The binder, an antibody Fv, covered a surface of a KTSC domain-containing protein from Alteribacter made up of a short helical stretch, neighbouring strands and the loops around them. This surface mixed charged side chains with exposed leucines and tyrosines. The structures and outcomes described here all came from computational prediction, and none was measured at the bench.

Target sequence: MEMEFVQINDQQVKSLAYDDMNQQLHVRYQNGEYLVYYGVKKADYVALQGTADTAGFIDSKIALDYRSERMN

Starting binder: VH: EVQLVESGGALVQPGRSLRLSCAASGFTFSSYRMHWVRQAPGKGLEWVSGILRSGDSTGYADSVKGRFTISRDNAKNSLYLQVNSLRAEDTALYYCVKDSFVKLSSYEYSYYIDYWGQGTLVTVSS VL: DIVMTQFPLSLPVTPGEPASISCRSSQSLGYGSSGRNLDWYLQKPGQSPQLLIYLGSNRYSGVPDRFSGSGSGTDFTLKISRVEAEDVGVYYCMQHLRLPTFGQGTRLEIK

Backbone model:
């Protein structure tokens, strides 16, 4: 699957991609971990894009609401 | 002590509706995802529906999609399942279940069901 | 949906003997995972199911150490090193990678 990752200015999150058709949030972390979160609502992705603390939003909202899979 | 107490099961005719309830205690209800699992008499377990912590996202098994609606009221520590257009094959003991999570790595979490209620019986018969 | 298939469906065991129950998923339950998305439950006669093993191999609190889980990918095993009378019931595997689905159950009985 080819998706456009958006680079993030964050100490922990390197880049994000959102697959709107499948409601999948792809997160690449600076430490090399790559996670996919499933069933992520578009509204939560929009809120994530607007936050000043990308990693904090993921850890406090996305990770606790949505199941995930580590791809690597 | 975690407790999950279901209610609202009854004997009803096909096509009728029921509202199942689950009263939760012994944990911070709003911090955990919740599910309904059912078991037809003498049969195995079937996951029915799940709901995220805030209640704003839900999932359903294909067999109940469009007929059942899961909801929660975090202020009342309560989980609900509205079961509409009931069919004979919906006859089952309906369990309220809680999941939990564990951190597997710096960023990865995983989830598992750790507590089950006693169930509430729905019987759909002519 | 991910289909979970258990073997055997019926398992008569002599007390004190070991028992083994297999569970196979229709697709892998996680990249590089050692069964991280597979749990095991026991339903004793007349009771609600109870968690035995979570995430492939972790014993839940209060579960005797004669129970162990192993496997990865699509193939998973629950082992009981020495069956006791209290172990009678139906054992279910469940995947939690996607929408949860259960195996059809393995009925363990004393013969």
């Amino acid at each position: 699957m080819e998706m456009e990752f958006v680079q993030i200015n964050d100490q922990q999150v390197k880049s994000l991609a959102y697959d709107d058709m499948n409601q999948q949030l792809h997160v690449r972390y600076q430490n090399g971990e790559y996670l996919v979160y499933y069933g992520v609502k578009k509204a939560d992705y929009v809120a994530l894009q607007g936050t000043a603390d990308t990693a904090g939003f993921i850890d406090s909202k996305i990770a606790l609401d949505y199941r995930s899979e580590r791809m690597n | 002590e975690v407790q999950l107490v279901e209610s609202g099961g009854a004997l009803v005719q096909p096509g009728r509706s029921l509202r199942l309830s689950c009263a939760a205690s012994g944990f911070t209800f709003s911090s955990y995802r919740m599910h309904w699992v059912r078991q037809a008499p003498g049969k195995g377990l079937e996951w029915v529906s799940g709901i995220l912590r805030s209640g704003d996202s839900t999932g359903y098994a294909d067999s109940v999609k469009g007929r059942f609606t899961i909801s929660r009221d975090n202020a009342k520590n309560s989980l609900y399942l509205q079961v509409n257009s009931l069919r004979a094959e919906d006859t089952a003991l309906y369990y309220c279940v809680k999941d939990s999570f564990v951190k597997l790595s710096s960023y990865e979490y995983s989830y598992y069901i750790d507590y089950w209620g006693q169930g509430t019986l729905v019987t759909v018969s002519s | 949906d991910i289909v979970m298939t258990q073997f055997p469906l019926s398992l008569p065991v002599t007390p004190g003997e070991p028992a083994s129950i297999s569970c196979r998923s229709s697709q892998s339950l996680g990249y590089g995972s050692s069964g991280r998305n597979l749990d095991w439950y026991l339903q004793k006669p007349g009771q609600s199911p109870q968690l035995l093993i979570y995430l492939g191999s972790n014993r839940y609190s209060g579960v005797p150490d004669r129970f162990s889980g192993s496997g990865s990918g699509t193939d998973f095993t629950l082992k009981i090193s020495r069956v006791e009378a209290e172990d009678v019931g139906v054992y279910y595997c469940m995947q939690h990678l996607r929408l949860p689905t259960f195996g059809q159950g393995t009925r363990l009985e004393i013969k």

Numbering ran sequentially along each chain rather than following an antibody scheme. Binder residues are labelled heavy-chain or light-chain, and all others belong to the target. Each design was compared with the parent sequence, the best found up to that point.

## Design 1: heavy-chain R53Y and F101W

R53Y and F101W, applied together, yielded a looser predicted binder and were dropped. In the parent sequence, heavy-chain Arg53 of CDR-H2 formed a salt bridge with Asp65, hydrogen-bonded to the Ser60 and Leu64 backbone, and lay against Leu64, as did heavy-chain Phe101 of CDR-H3. The variant could not be placed reliably, and the effects of lost charge and added bulk could not be separated.

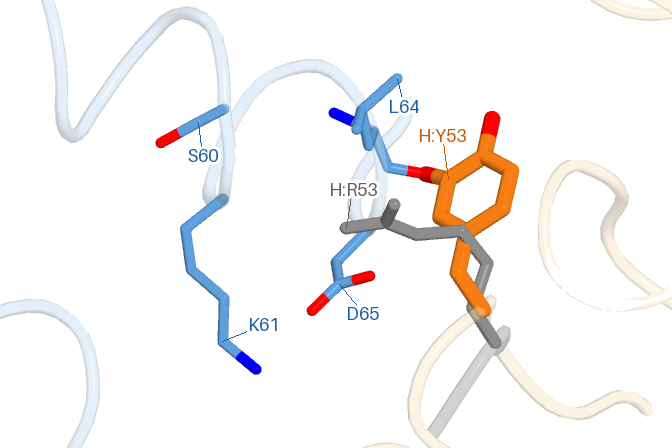
Heavy-chain R53Y near target Ser60, Lys61, Leu64 and Asp65, with the old side chain gray, the new one orange and target residues blue. Dashes in these pictures mark polar contacts in a single prediction; the discussion ignores those that don't recur across predictions.

## Design 2: heavy-chain Y107H and light-chain L97Y

The Y107H and L97Y mutations roughly spared predicted affinity, and the parent sequence stayed. In CDR-H3, heavy-chain Tyr107 had hydrogen-bonded to Gln12 and nestled among Gln12, Tyr29, Asn31 and Glu33. Histidine still leaned on Gln12 and Tyr29, and bonded to Tyr37 and Asp59. In CDR-L3, light-chain Tyr97 kept the backbone bond to Arg67 and added a hydrogen bond to Glu69. Heavy-chain Ser106 and Tyr109 lost bonds to Glu33 and Asp59, respectively, so gains and losses may have cancelled.

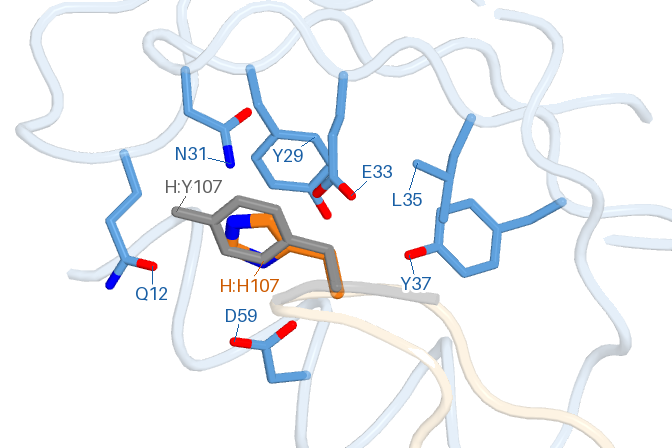
Heavy-chain Y107H among target Gln12, Tyr29, Asn31, Glu33 and Asp59.

## Design 3: heavy-chain R53H

Following R53H, the binder was expected to bind the target less tightly, and the mutation was discarded. No trustworthy binding arrangement emerged. Histidine is shorter than arginine and mostly neutral, so it probably could not replace the salt bridge to Asp65.

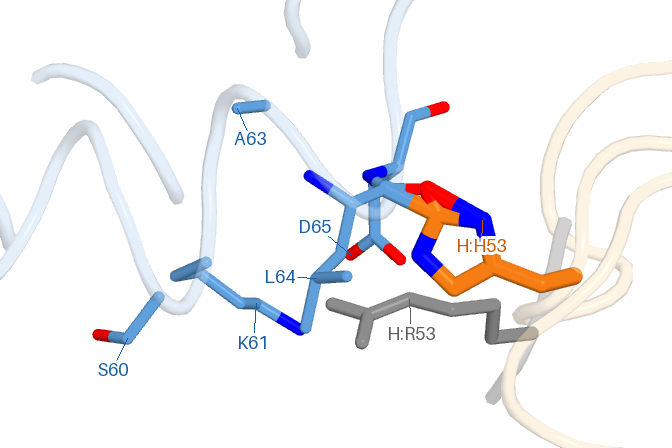
Heavy-chain R53H beside target Ser60, Ala63, Leu64 and Asp65.

## Design 4: heavy-chain R53K

The R53K form gripped the target less tightly in the prediction and was set aside. Its position on the target was uncertain. Lysine retained the positive charge, which suggested that charge alone was insufficient: arginine's flat guanidinium group can donate hydrogen bonds to an acid and to backbone carbonyls at once.

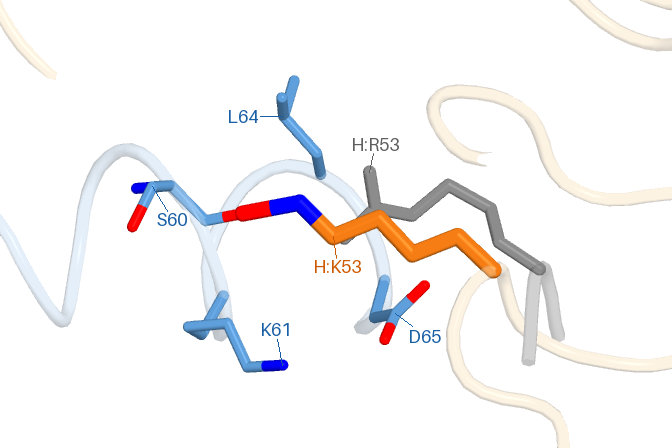
Heavy-chain R53K beside target Ser60, Lys61, Leu64 and Asp65.

## Design 5: heavy-chain R53F

Following R53F, the binder was computed to bind more weakly, so arginine stayed. The complex could not be modelled with confidence. Phenylalanine might have covered Leu64, but its ring had nothing to offer Asp65 or the helix backbone.

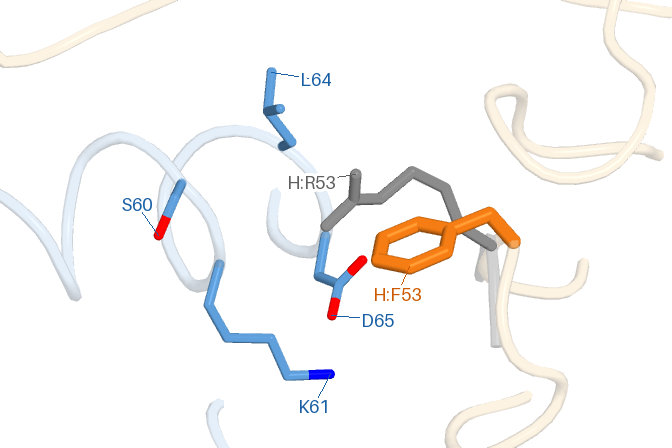
Heavy-chain R53F laid onto the parent's pose, near target Ser60, Leu64 and Asp65.

## Design 6: heavy-chain Y107G and light-chain Y31F

Y107G and Y31F together yielded a looser predicted binder and were not kept. Glycine removed the heavy-chain ring that had sat by Gln12 and Tyr29, while phenylalanine removed only the hydroxyl of light-chain Tyr31, a CDR-L1 residue resting on Met71 and Asn72. No dependable pose was found. The missing ring seemed the likelier cause, but the pair left this unproven.

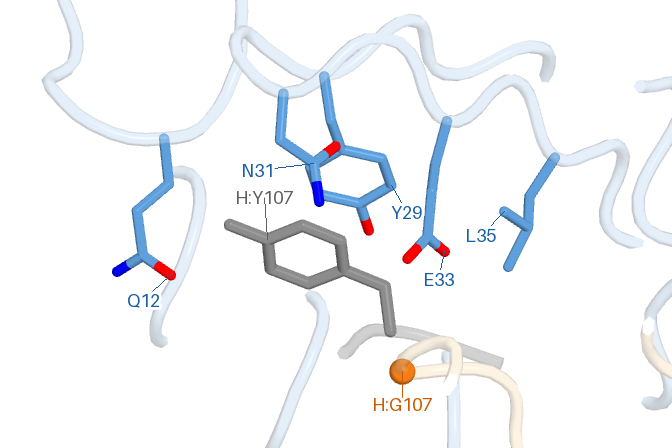
Heavy-chain Y107G laid onto the parent's pose, near target Gln12, Tyr29, Asn31 and Glu33.

## Design 7: heavy-chain S57Y and S106V

The S57Y and S106V mutations compromised predicted affinity and were dropped. Heavy-chain Ser57 of CDR-H2 had only grazed Lys41, and heavy-chain Ser106 of CDR-H3 had bonded to Glu33 through its backbone. Both replacements were larger, but the variant's placement was unreliable, and the old contacts did not explain the loss.

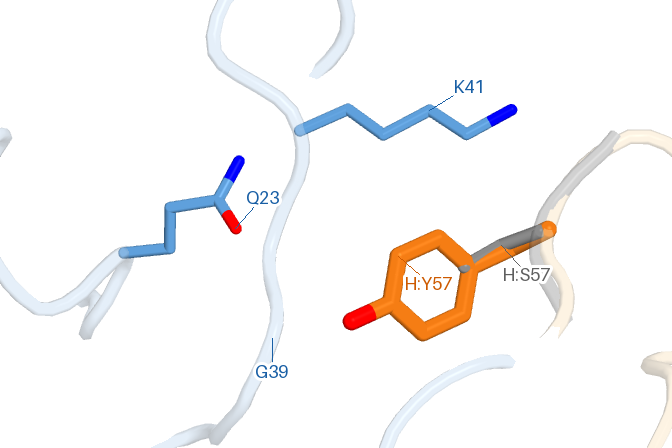
Heavy-chain S57Y near target Gln23, Gly39 and Lys41.

## Design 8: heavy-chain E108Y and Y111H

Following E108Y and Y111H, both in CDR-H3, the binder was expected to bind more tightly, and it became the parent sequence. Heavy-chain Glu108 had touched Leu35 and Arg70 and bonded to the Arg70 backbone. Tyrosine gave up that bond but spread across Leu35, Ser68, Glu69 and Arg70, plausibly suiting this strand surface better than an acid next to Glu69.

Heavy-chain His111 kept the tyrosine's hydrogen bond to the Ala63 backbone and also settled against Leu64 and Arg67. Light-chain Tyr31 and His96 gained backbone bonds to Glu69 and Arg67, respectively, while heavy-chain Ser106 lost its bond to Glu33. Either mutation, or both, could have supplied the gain.

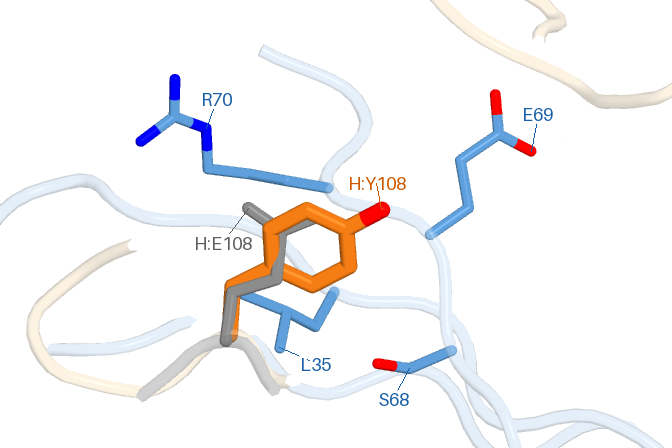
Heavy-chain E108Y over target Leu35, Ser68, Glu69 and Arg70.

## Design 9: heavy-chain R33N and S105T

The R33N and S105T form gripped the target more tightly in the prediction, and both mutations were carried forward. In CDR-H1, heavy-chain Asn33 kept arginine's hydrogen bond to the Asp65 backbone with less bulk. In CDR-H3, heavy-chain Thr105 kept serine's bond to Glu33. Heavy-chain Lys103 gained a salt bridge with Asp59, while heavy-chain Tyr107 and light-chain Leu97 lost backbone bonds. The benefit may have been indirect, and neither mutation could be credited alone.

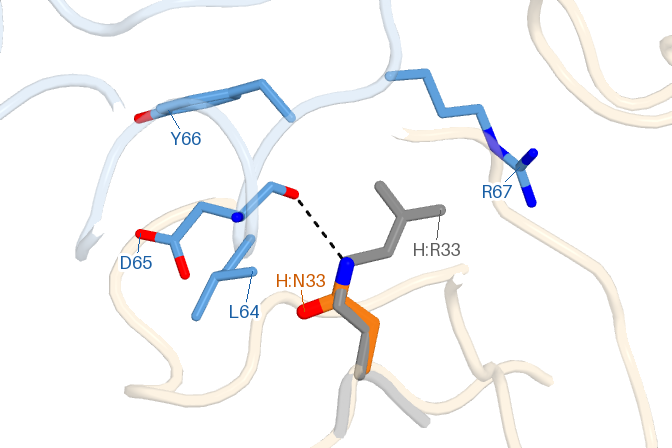
Heavy-chain R33N beside target Leu64, Asp65, Tyr66 and Arg67.

## Design 10: heavy-chain S106I

Following S106I, the binder was computed to bind about as strongly as before, and the parent sequence was retained. Serine had only brushed Asn31 and Glu33, and isoleucine made similarly faint contact with these and Asp59. This polar edge apparently gave a hydrophobic side chain little to bury.

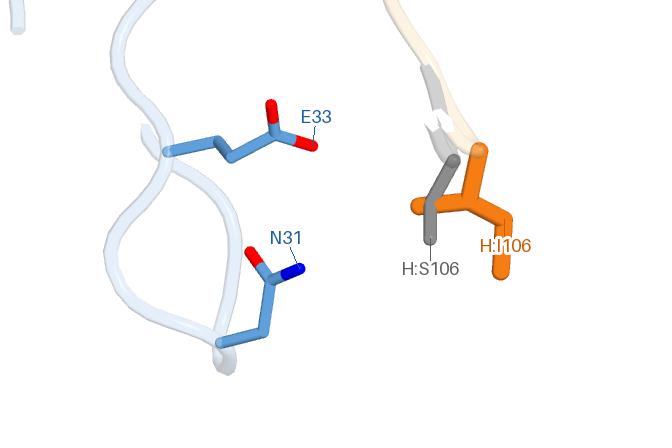
Heavy-chain S106I near target Asn31 and Glu33.

## Design 11: heavy-chain R53F and Y108Q

R53F and Y108Q together yielded a far looser predicted binder and were discarded. They removed both the salt bridge to Asp65 and the ring lying across Leu35 and Ser68 to Arg70, and no credible pose remained. R53F had already been unfavorable alone in an earlier parent, so glutamine's share was uncertain.

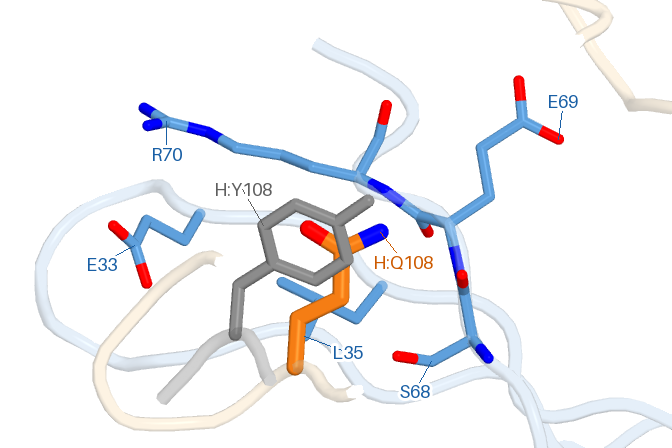
Heavy-chain Y108Q near target Leu35, Ser68, Glu69 and Arg70.

## Design 12: heavy-chain D56W and Y108E

The D56W and Y108E mutations severely compromised predicted affinity and were dropped. In CDR-H2, heavy-chain Asp56 had scarcely reached Lys41, whereas tryptophan lay against Lys41 and Ala43 and hydrogen-bonded to Asp44. Heavy-chain Glu108, however, touched only Leu35, losing the tyrosine's coverage of Ser68 to Arg70. That loss fitted design 8, although the tryptophan could also have done harm despite its new contacts.

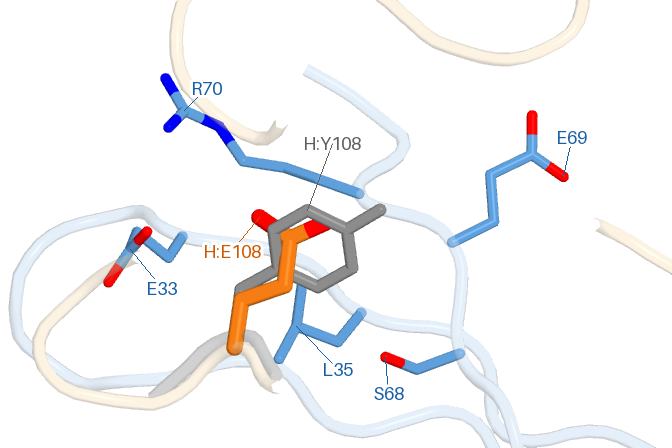
Heavy-chain Y108E near target Leu35, Ser68, Glu69 and Arg70.

## Design 13: heavy-chain H111D

Following H111D, the binder was expected to bind far less tightly, so histidine stayed. Histidine had bonded to the Ala63 backbone and rested on Leu64 and Arg67, but aspartate held no lasting contact. The pose shifted: heavy-chain Asn33 and Arg53 lost their bonds to Asp65, heavy-chain Phe101 left Leu64, and heavy-chain Asp56 approached the like-charged Asp65. New contacts with Glu33 and Arg70 did not compensate. Unlike tyrosine or histidine, aspartate has no ring and cannot donate a side-chain hydrogen bond to a carbonyl, which probably outweighed any attraction to Arg67.

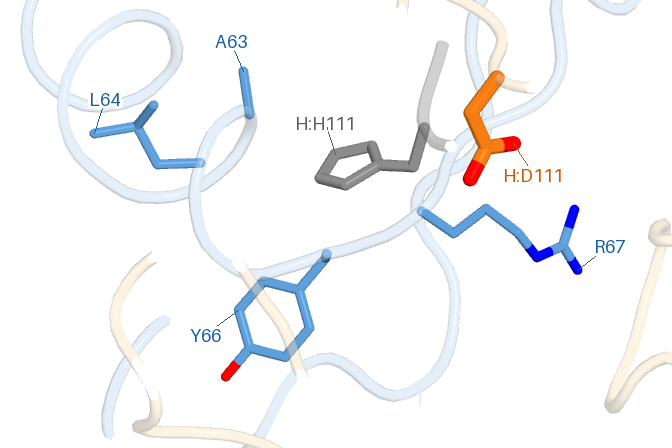
Heavy-chain H111D near target Ala63, Leu64, Tyr66 and Arg67.

## Design 14: light-chain N37M

The N37M form gripped the target more tightly in the prediction and became the parent sequence. Light-chain Asn37 of CDR-L1 had made no persistent contact, whereas methionine reached Tyr38, Arg67 and Ser68. Heavy-chain Tyr108 and light-chain Gly32 and Ser33 also gained hydrogen bonds to Ser68, Glu69 and Arg70, respectively. The longer, flexible, nonpolar side chain probably filled a gap and steadied the loop against this strand.

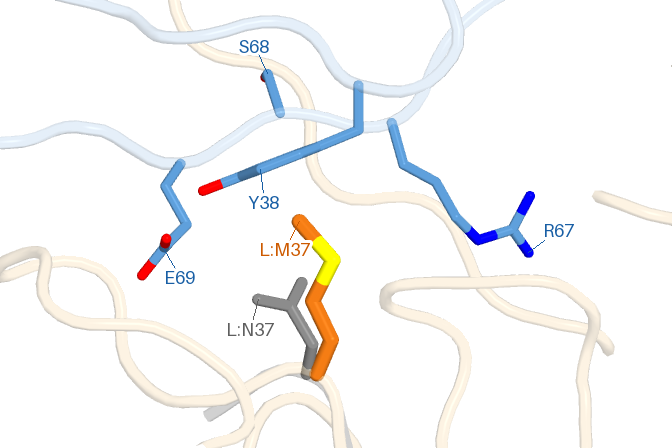
Light-chain N37M by target Tyr38, Arg67, Ser68 and Glu69, with the old binder laid onto the new pose.

## Design 15: heavy-chain L52F

Following L52F, the binder was computed to bind more strongly, and the mutation was carried forward. In the parent sequence, heavy-chain Leu52 of CDR-H2 rested only on Asp65. Phenylalanine covered both Asp65 and Tyr66, so its broader ring likely fitted the end of the helix better.

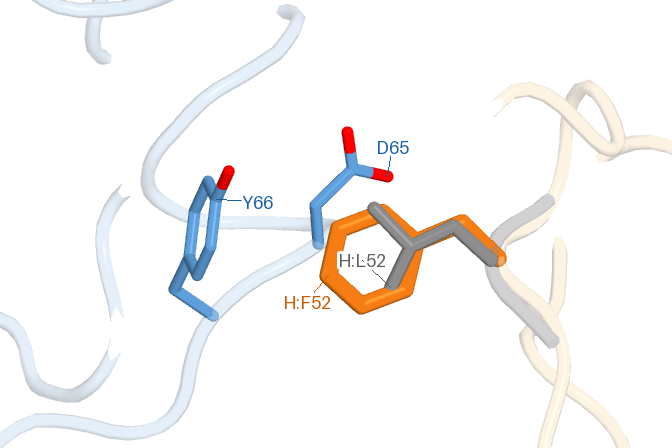
Heavy-chain L52F against target Asp65 and Tyr66.

## Design 16: heavy-chain Y107S

Y107S, applied to this binder, yielded a looser predicted binder and was not kept. Serine still touched Tyr29 and made hydrogen bonds to Glu33, and heavy-chain Ser106 gained bonds to Asn31 and Glu33. However, the tyrosine's hold on Gln12 disappeared, as did the salt bridge from heavy-chain Lys103 to Asp59. Taken with the histidine and glycine designs, this suggested that a ring here mattered more than extra polar bonds.

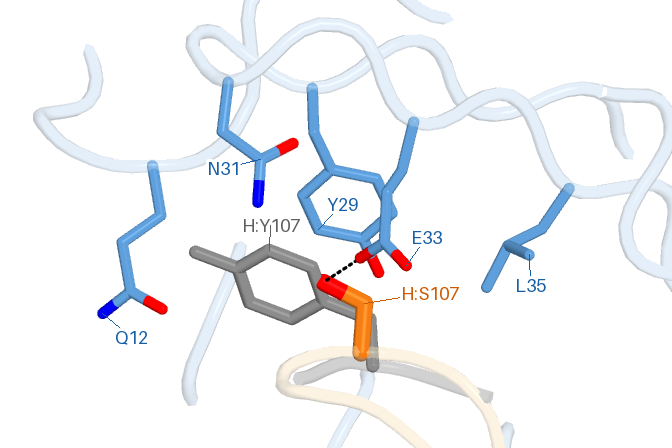
Heavy-chain Y107S among target Gln12, Tyr29, Asn31 and Glu33.

## What the predictions favored

Design 15 was the best overall, with a confidently modelled interface and far stronger predicted binding than the start. It carried heavy-chain R33N, L52F, S105T, E108Y and Y111H, and light-chain N37M.

Final binder: VH: EVQLVESGGALVQPGRSLRLSCAASGFTFSSYNMHWVRQAPGKGLEWVSGIFRSGDSTGYADSVKGRFTISRDNAKNSLYLQVNSLRAEDTALYYCVKDSFVKLTSYYYSHYIDYWGQGTLVTVSS VL: DIVMTQFPLSLPVTPGEPASISCRSSQSLGYGSSGRMLDWYLQKPGQSPQLLIYLGSNRYSGVPDRFSGSGSGTDFTLKISRVEAEDVGVYYCMQHLRLPTFGQGTRLEIK

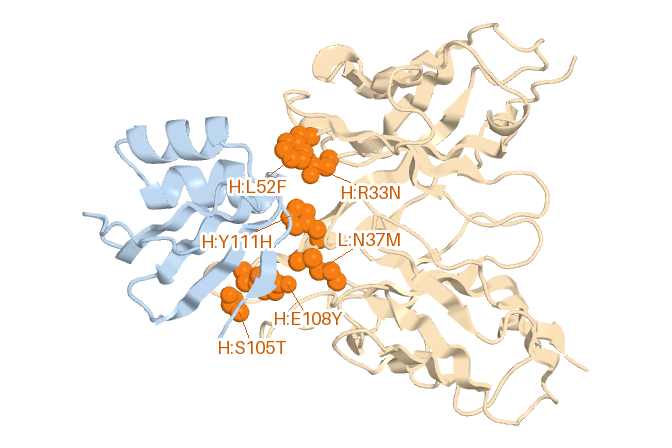
The final complex, with the target pale blue, the binder pale orange and the side chains that differ from the start as orange spheres.

Around the target's helix, the predictions favored arginine at heavy-chain 53 to engage Asp65 and the helix backbone, phenylalanine at heavy-chain 52 to cover Tyr66, and a hydrogen-bonding ring at heavy-chain 111 for Ala63. Heavy-chain Phe101 and Tyr109 helped cover Leu64, while heavy-chain Lys103 paired with Asp59.

On the strands and adjoining loops, they favored a ring at heavy-chain 107 by Gln12 and Tyr29, and a long nonpolar side chain at light-chain 37 by Tyr38 and Arg67. Tyrosine at heavy-chain 108, spanning Leu35 and Ser68 to Arg70, and the small polar heavy-chain Asn33 and Thr105 were supported only by paired mutations.

The predictions argued against replacing heavy-chain Arg53, even with lysine, shrinking heavy-chain 107 to a small residue, or putting an acid at heavy-chain 111 and probably 108. Hydrophobic bulk at the peripheral heavy-chain 106 brought no predicted gain.